The binder, an antibody Fv, covers a mixed surface on its target, an antirestriction protein. Helices present hydrophobic side chains along with polar and acidic ones, short strands flank a polar turn, and a nearby loop adds an arginine and a histidine.

Target sequence: MTQRCMFRQDDSCHWYLVPEAECRRFDELCALITGELEPDSEEWFDAICEFDNSYGHLRCGHPSNYVITAH

Starting Fv: VH: QVQLVQSGAEVKKPGASVKVSCKGSGYTITNAYIHWVRQAPGQRLEWIGEIFSYNGDTKYNQKFKGRVTLTVDISASTAYMELSSLRSEDTAVYYCARDIPGIEPGIWGQGTLVTVSS VL: DVVMTQSPLSLPVTPGEPASISCRSSQSLVNLDDYNGLNWYLQKPGQSPQLLIYGASKRFSGVPDRFSGSGSGTDFTLKISRVEAEDVGVYYCMQERDTPYTFGQGTKVEIK

Backbone model:
Amino acid sequence: MTQRCMFRQDDSCHWYLVPEAECRRFDELCALITGELEPDSEEWFDAICEFDNSYGHLRCGHPSNYVITAH
Amino acid sequence: QVQLVQSGAEVKKPGASVKVSCKGSGYTITNAYIHWVRQAPGQRLEWIGEIFSYNGDTKYNQKFKGRVTLTVDISASTAYMELSSLRSEDTAVYYCARDIPGIEPGIWGQGTLVTVSS
Amino acid sequence: DVVMTQSPLSLPVTPGEPASISCRSSQSLVNLDDYNGLNWYLQKPGQSPQLLIYGASKRFSGVPDRFSGSGSGTDFTLKISRVEAEDVGVYYCMQERDTPYTFGQGTKVEIK
Repeated sequence: MTQRCMFRQDDSCHWYLVPEAECRRFDELCALITGELEPDSEEWFDAICEFDNSYGHLRCGHPSNYVITAH
Repeated sequence: QVQLVQSGAEVKKPGASVKVSCKGSGYTITNAYIHWVRQAPGQRLEWIGEIFSYNGDTKYNQKFKGRVTLTVDISASTAYMELSSLRSEDTAVYYCARDIPGIEPGIWGQGTLVTVSS
Repeated sequence: DVVMTQSPLSLPVTPGEPASISCRSSQSLVNLDDYNGLNWYLQKPGQSPQLLIYGASKRFSGVPDRFSGSGSGTDFTLKISRVEAEDVGVYYCMQERDTPYTFGQGTKVEIK
């Protein structure tokens, strides 16, 4: 089974390889954490927890370091 | 409040080791980079190293060559820094800090004073 | 190691006046995506460092807009448009481009 993934970037230019279906939520969480939510609020920490649990392990290198092949 | 809570102050003799803990409240340590930084009295901040809590990967400042070990216990939501072969110049406040997603290290522990004296 | 040099090291200011702090790196801090791995921190007396600016110019949420960062490559500036009593402390620049990550000497800002 093949899953489509996209390179996504956070606001400090770290890269993640995110399943296509999750890219919108990834971007939403980045925006919440970096600007929309008040730091130290319960909602802010909840967003960080969701991001870490969902996407923290998807951290990857710069896209130019990868070779993409079709199968 | 503070989301990283560090262990209390330590007094050690030269040649001993110290292990400082850094406990995340809630989920603040999961799948994150945890940095350790120290500040000797009247001196600038000095980066010791980092650990990625997902897989335990580490990078160390070569200045501490073989004397520092960073670890994480995910089930306890706690990061650890152990510094061995202590010298008087290791007297400093030791901080843990973590990256905020999309932002550089922005969550800091309260600091742990380690005093090395004979 | 990348050497970070701040100036001035001591900055007495009158409340309500602007302040400016310079930070220079011995190597460029720009990455492949034109991001500058340069952060500014304030350490108030007796406190842990607190983040003000990341990426040379991006203000952390909750930081007053009287704080601004600028610069790219090797030359960076932190400005405070109107210094307030709560702004006293030591300001550090930090590079997070190449390990070991390094800090400037600090600039002590105090009310004169």

HC and LC mark the binder's heavy and light chains, each numbered sequentially. In the starting design, the HC CDR-H3 loop lies against the target's Ile33, Thr34, Trp44, Ile48 and Phe51 and reaches the turn at Ser12. HC CDR-H1 meets the stretch from target Cys49 to Arg59, and the LC contacts the turn, Trp15, His62 and the patch around Pro39. All structures and effects described here come from computational prediction, and none has been confirmed by experiment. Each mutant is compared with the baseline, the best design up to that point.

LC L32T leaves predicted binding about the same. The CDR-L1 leucine rests against target His62, whereas the shorter threonine only grazes it, and the neighbouring LC Asp33 stops packing against target Trp15. These packing contacts appear to contribute little, and the baseline keeps its leucine.

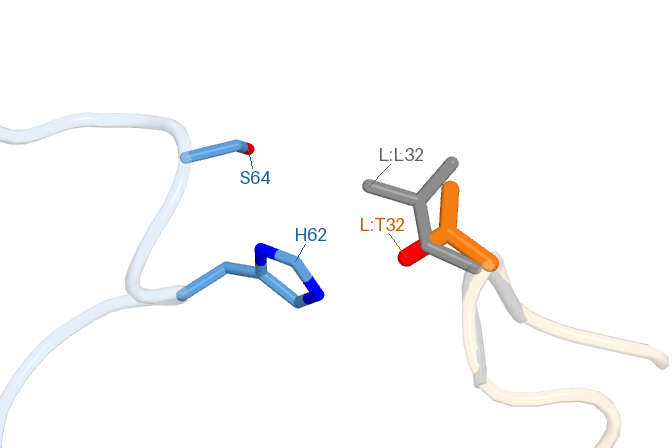
LC L32T beside target His62 and Ser64, with the old side chain in gray, the new one in orange and target residues in blue. Only one of the repeated predictions is pictured each time, with dashes for its possible hydrogen bonds; only those that persist from model to model count as bonds in the text.

With LC Y54N, the modelled interaction gets weaker. This framework tyrosine lies against target Asp11 and hydrogen-bonds to it, while asparagine bonds to target Ser12 instead. New contacts form elsewhere, including a hydrogen bond from HC Thr30 to target Asn53, but HC Pro101 loses target Ile48 and HC Ile103 loses target Thr34. The added contacts apparently cannot make up for the missing ring and the looser CDR-H3 packing, so the change is dropped.

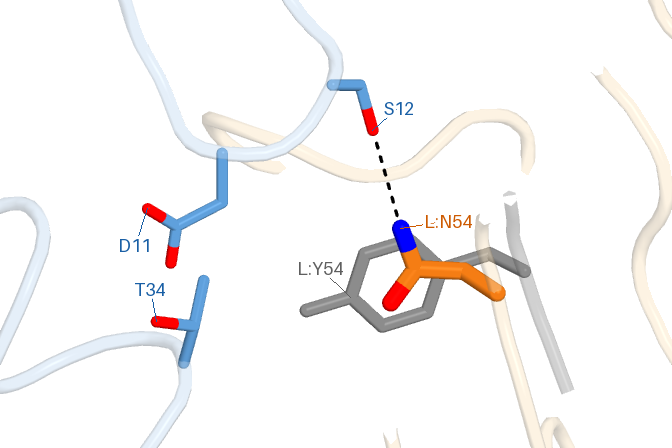
LC Y54N with target Asp11, Ser12 and Thr34.

LC Y54W, at the same position, is predicted to bind about as tightly as the baseline. Tryptophan spreads over target Asp11, Ser12 and Thr34, but the tyrosine's hydrogen bond disappears, as does the salt bridge from LC Lys58 to target Asp11. Set beside the asparagine mutant, this suggests that a broad aromatic surface matters more here than a particular hydrogen bond. Tyrosine stays.

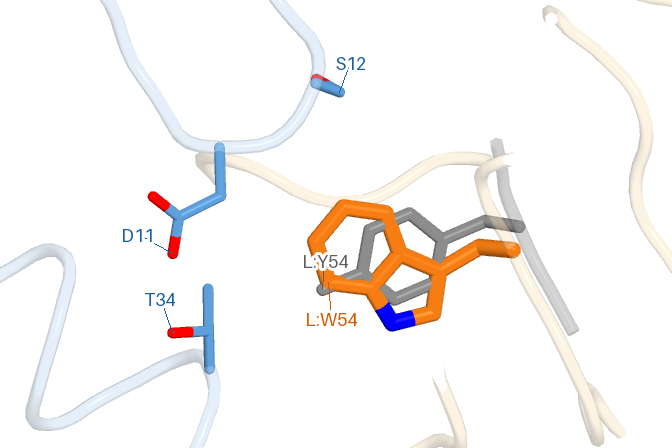
LC Y54W next to target Asp11, Ser12 and Thr34.

LC D33T causes a large predicted loss and is not kept. The CDR-L1 aspartate hydrogen-bonds to target Gln9, Trp15 and His62, and with threonine the Fv can no longer be placed reliably on the target. A carboxylate can accept hydrogen bonds from several directions, an arrangement that a neutral, branched side chain probably cannot reproduce.

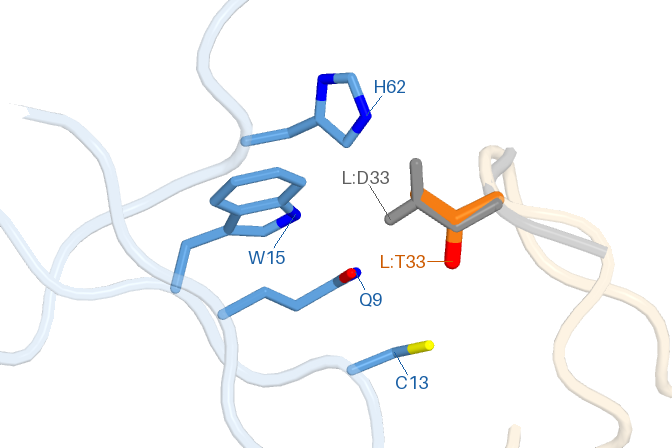
LC D33T laid onto the baseline's pose, with target Gln9, Cys13, Trp15 and His62.

The LC K58S mutant is predicted to bind more weakly. The CDR-L2 lysine lies along target Asp11 and forms a salt bridge with it. Serine makes no lasting contact, and LC Tyr54 also loses its hydrogen bond to that aspartate. Since the salt bridge vanishes without penalty in LC Y54W, the cost here probably reflects the wider loss of contact around target Asp11. Lysine is retained.

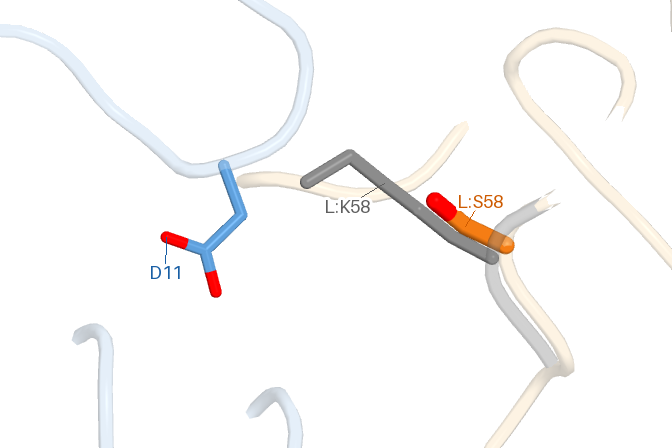
LC K58S and target Asp11.

LC Y35V also weakens the modelled interaction. The CDR-L1 tyrosine covers target Ser12 and Cys13, but valine reaches only Cys13. The smaller side chain seems too short to span the turn, and the baseline is unchanged.

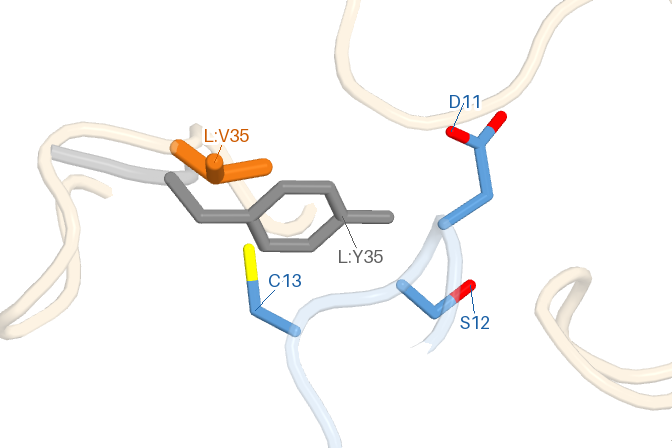
LC Y35V beside target Asp11, Ser12 and Cys13.

LC D34G makes no appreciable difference to predicted binding. Neither aspartate nor glycine holds a contact with the target from this CDR-L1 position, which is consistent with a side chain that plays little part in the interface even though its neighbours do. The change is not carried forward.

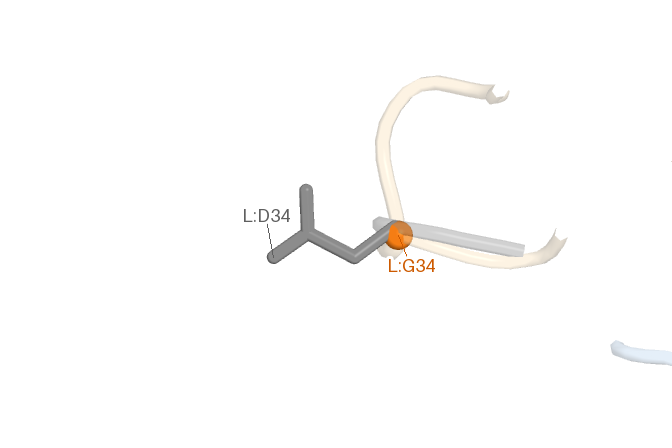
LC D34G, with no target residue near enough to be drawn.

HC G102K is predicted to bind far more weakly. The CDR-H3 glycine uses its backbone to hydrogen-bond to target Asp10 and to the backbone of Ser12, whereas the lysine mutant has no dependable binding geometry. Glycine likely lets the loop approach the turn closely, leaving too little room for a long side chain, even one whose charge complements the nearby aspartates. Glycine remains.

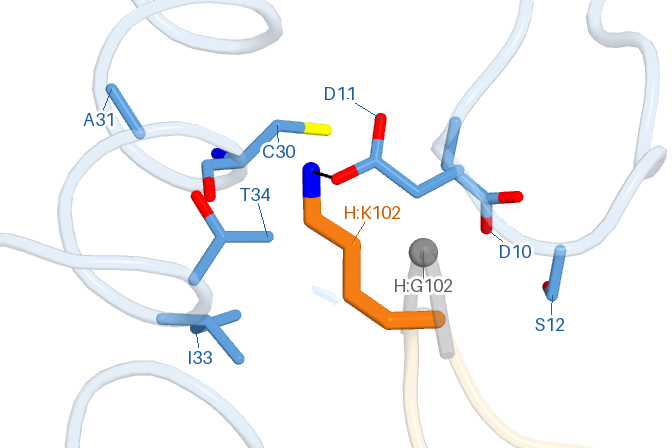
HC G102K among target Asp10, Asp11, Ser12, Cys30, Ile33 and Thr34.

With HC A32I, the modelled interaction gets stronger. The CDR-H1 alanine has no persistent contact with the target, while isoleucine extends far enough to pack against target Asp52. That aspartate is the salt-bridge partner of HC Arg98, so the added bulk may both fill a gap and partly shield the charge pair from water. This mutant becomes the baseline.

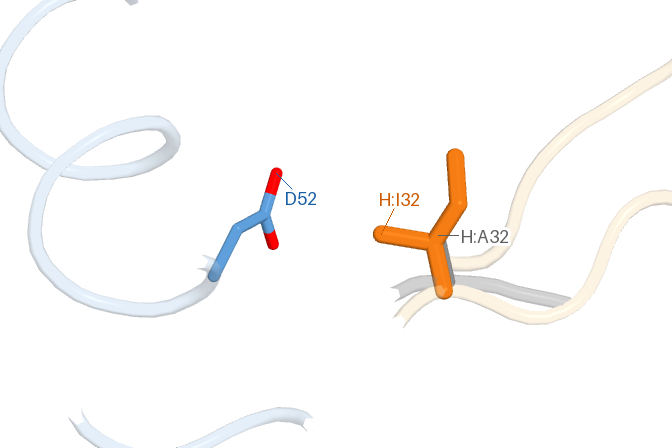
HC A32I and target Asp52.

LC D33Y, made on the new baseline, brings a large predicted loss and is discarded. Aspartate bonds to target Gln9, Trp15 and His62, but tyrosine leaves the placement of the Fv uncertain. A small and a large hydroxyl-bearing residue now give the same result, which points to a need for the aspartate's charge and compact shape.

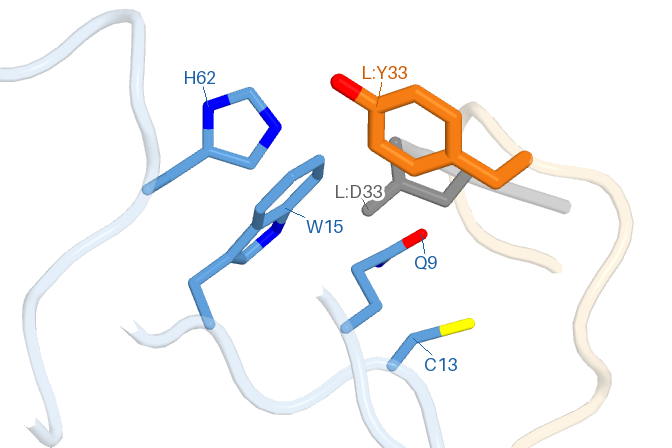
LC D33Y with target Gln9, Cys13, Trp15 and His62.

HC R98N makes the modelled interaction much weaker. The arginine, at the base of CDR-H3, forms a salt bridge with target Asp52, and no well-defined complex emerges once it is replaced. Asparagine lacks both the positive charge and the reach, which plausibly accounts for the loss. The baseline keeps arginine.

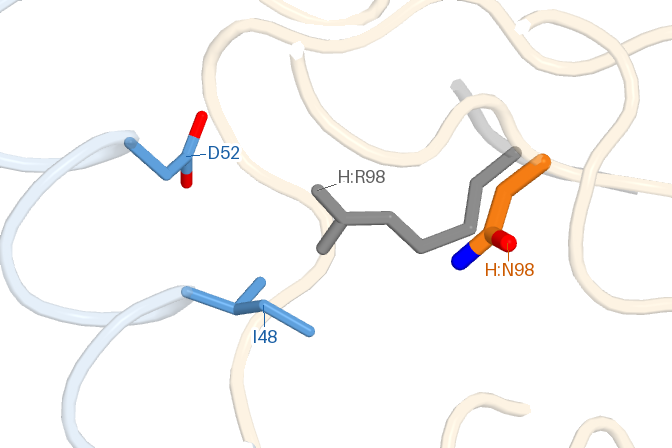
HC R98N near target Ile48 and Asp52.

For HC Y33G, the predicted loss is again large. The CDR-H1 tyrosine lies against target Arg59, and glycine offers nothing in its place. Contacts gained elsewhere, such as HC Ile100 with target Ile33 and HC Glu104 with target His14, do not compensate. Aromatic rings pair well with arginine, so losing the ring is a likely cause, although glycine may also loosen the loop. Tyrosine is kept.

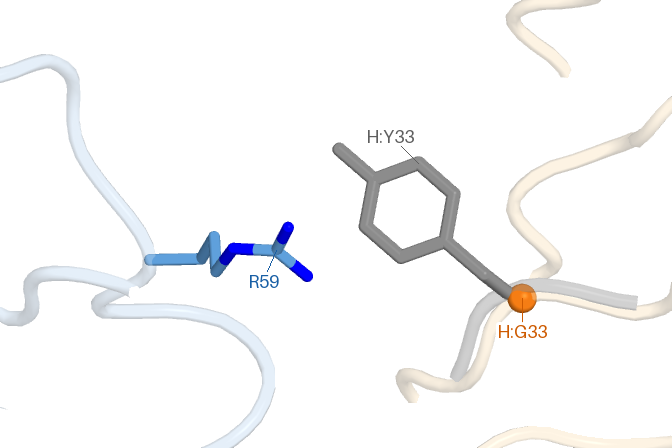
HC Y33G and target Arg59.

LC S61I has an essentially neutral predicted effect and is not adopted. In the current baseline, this CDR-L2 serine hydrogen-bonds to the backbones of target Thr34 and Leu37 and touches Gly35 and Pro39. Isoleucine gives up those bonds and packs against target Pro39 and Trp44, while HC Ile107 loses its own contact with that tryptophan. Hydrophobic contact seems roughly to offset the polar contact it replaces.

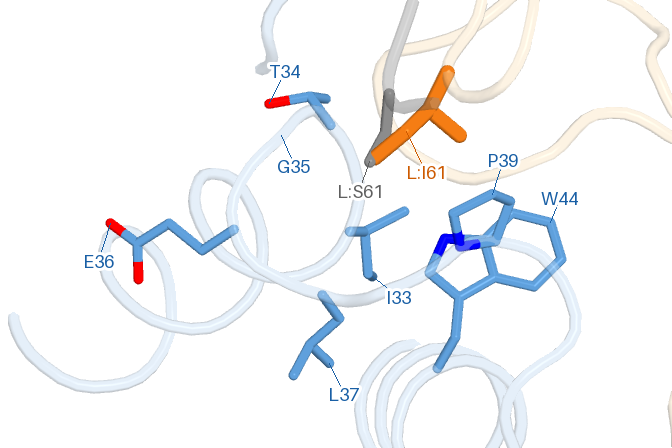
LC S61I with target Thr34, Gly35, Leu37, Pro39 and Trp44.

The HC N31Q mutant is predicted to bind more weakly. The CDR-H1 asparagine hydrogen-bonds to the backbone of target Asp52 and sits against Gly56 and His57. The longer glutamine trades that bond for others to target Asn53, Gly56 and His57. Its contacts look richer, so they do not readily explain the loss, though the bond to target Asp52 may be especially useful. Asparagine stays.

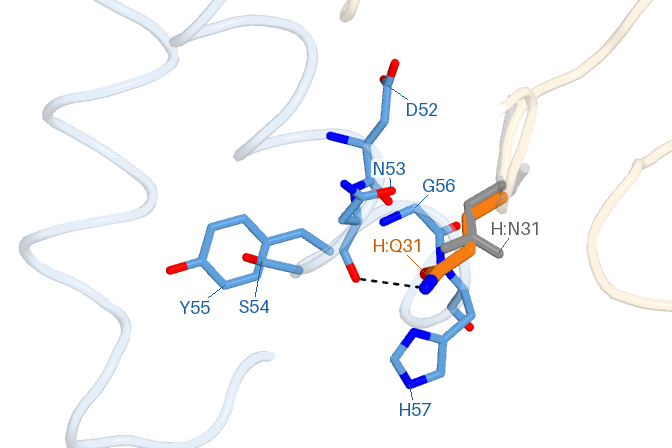
HC N31Q alongside target Asp52, Asn53, Gly56 and His57.

HC T30N leaves the modelled interaction about as strong as before. Threonine and asparagine each only brush target Asp52 from this CDR-H1 position, so little is gained or given up, and the baseline stands.

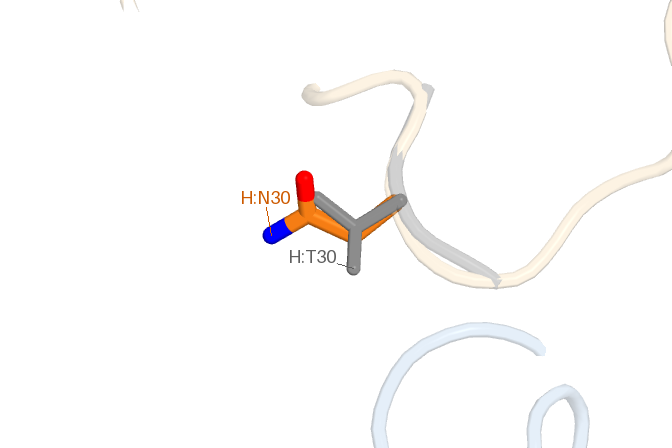
HC T30N, with no target residue close enough to appear.

HC P101V produces a predicted gain. The CDR-H3 proline contacts target Ile33 and Phe51. Valine keeps these, adds target Asp10, Cys30 and Thr34, and makes a backbone hydrogen bond to Ser12. Elsewhere, LC Asp33 picks up target Cys13 and LC Ser61 packs against target Thr34, while HC Ile107 leaves target Trp44. The branched side chain may fill this largely hydrophobic site better, and removing the proline ring may free the backbone to meet the turn. The change joins HC A32I in the baseline.

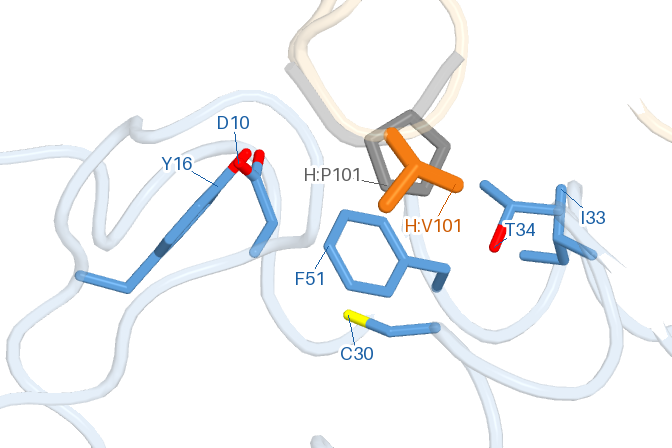
HC P101V among target Asp10, Tyr16, Cys30, Ile33, Thr34 and Phe51.

Repeated on this baseline, HC T30N again leaves predicted binding about level. Threonine only skims target Asp52 and Asn53, whereas asparagine now hydrogen-bonds to Asn53, and HC Ile107 regains target Trp44. A hydrogen bond at the rim may be worth little because water can serve the same groups. Threonine is retained.

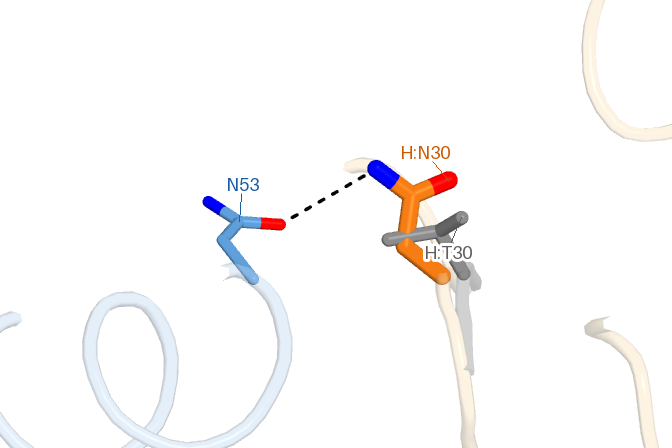
HC T30N and target Asn53.

With LC S61Y, the modelled interaction gets weaker. Tyrosine lies across target Ile33, Thr34, Pro39 and Trp44 but forfeits the serine's bonds to the target backbone. HC Val101 loses target Thr34 and LC Phe60 loses target Trp44, although LC Tyr54 and LC Lys58 regain their hydrogen bond and salt bridge to target Asp11. Isoleucine shed the serine's bonds without penalty on the earlier baseline, so the ring's disturbance of neighbouring contacts may be the difference. Serine stays.

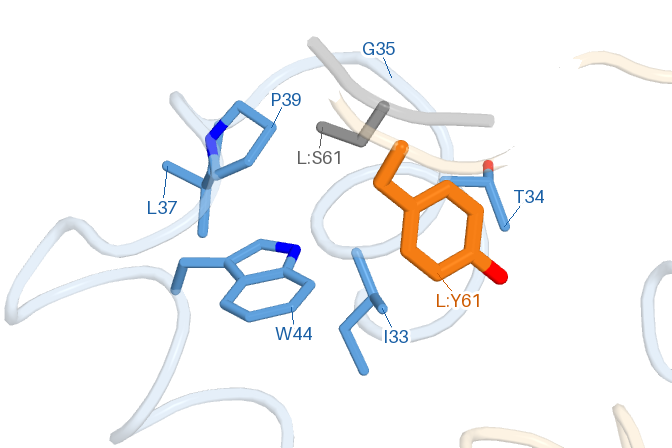
LC S61Y with target Ile33, Thr34, Leu37, Pro39 and Trp44.

The best design overall is HC A32I+P101V. It is predicted to bind more tightly than the starting Fv, and its interface is modelled with moderate confidence.

Final Fv: VH: QVQLVQSGAEVKKPGASVKVSCKGSGYTITNIYIHWVRQAPGQRLEWIGEIFSYNGDTKYNQKFKGRVTLTVDISASTAYMELSSLRSEDTAVYYCARDIVGIEPGIWGQGTLVTVSS VL: DVVMTQSPLSLPVTPGEPASISCRSSQSLVNLDDYNGLNWYLQKPGQSPQLLIYGASKRFSGVPDRFSGSGSGTDFTLKISRVEAEDVGVYYCMQERDTPYTFGQGTKVEIK

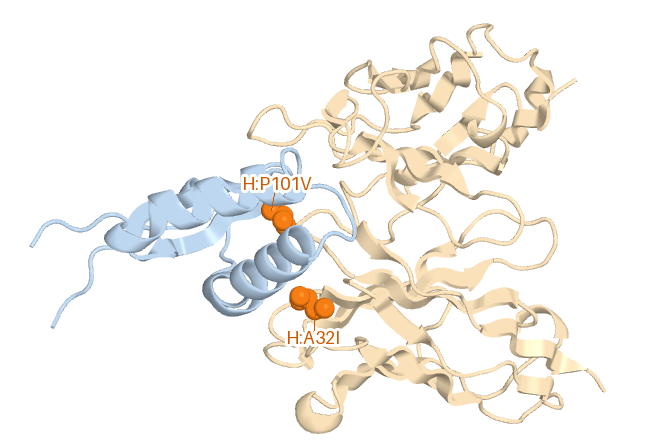
The whole final complex, with the target in pale blue, the binder in pale orange and the side chains changed by HC A32I+P101V as orange spheres.

Against this target, the predictions favor a binder anchored by a few specific residues. LC Asp33 supplies a compact carboxylate for target Gln9, Trp15 and His62, HC Arg98 a long positive side chain for target Asp52, and HC Tyr33 an aromatic ring for target Arg59. HC Gly102 brings the CDR-H3 backbone up to the turn at target Ser12. Every replacement tried at these positions carries a large predicted loss.

Around those anchors, the predictions favor aromatic residues at LC positions 35 and 54 and lysine at LC 58 to cover the target from Asp11 to Cys13, with asparagine preferred to glutamine at HC 31. The predicted gains come from modest, branched hydrophobic side chains: isoleucine at HC 32 against target Asp52, and valine at HC 101 against target Cys30, Ile33, Thr34 and Phe51. HC 30, LC 32 and LC 34 tolerate the changes tried without benefiting, and LC 61 accepts serine or isoleucine. The predictions argue against shrinking the side chains that cover the turn, placing a long side chain at HC 102 or a bulky ring at LC 61, and assuming that extra hydrogen bonds alone will improve a design.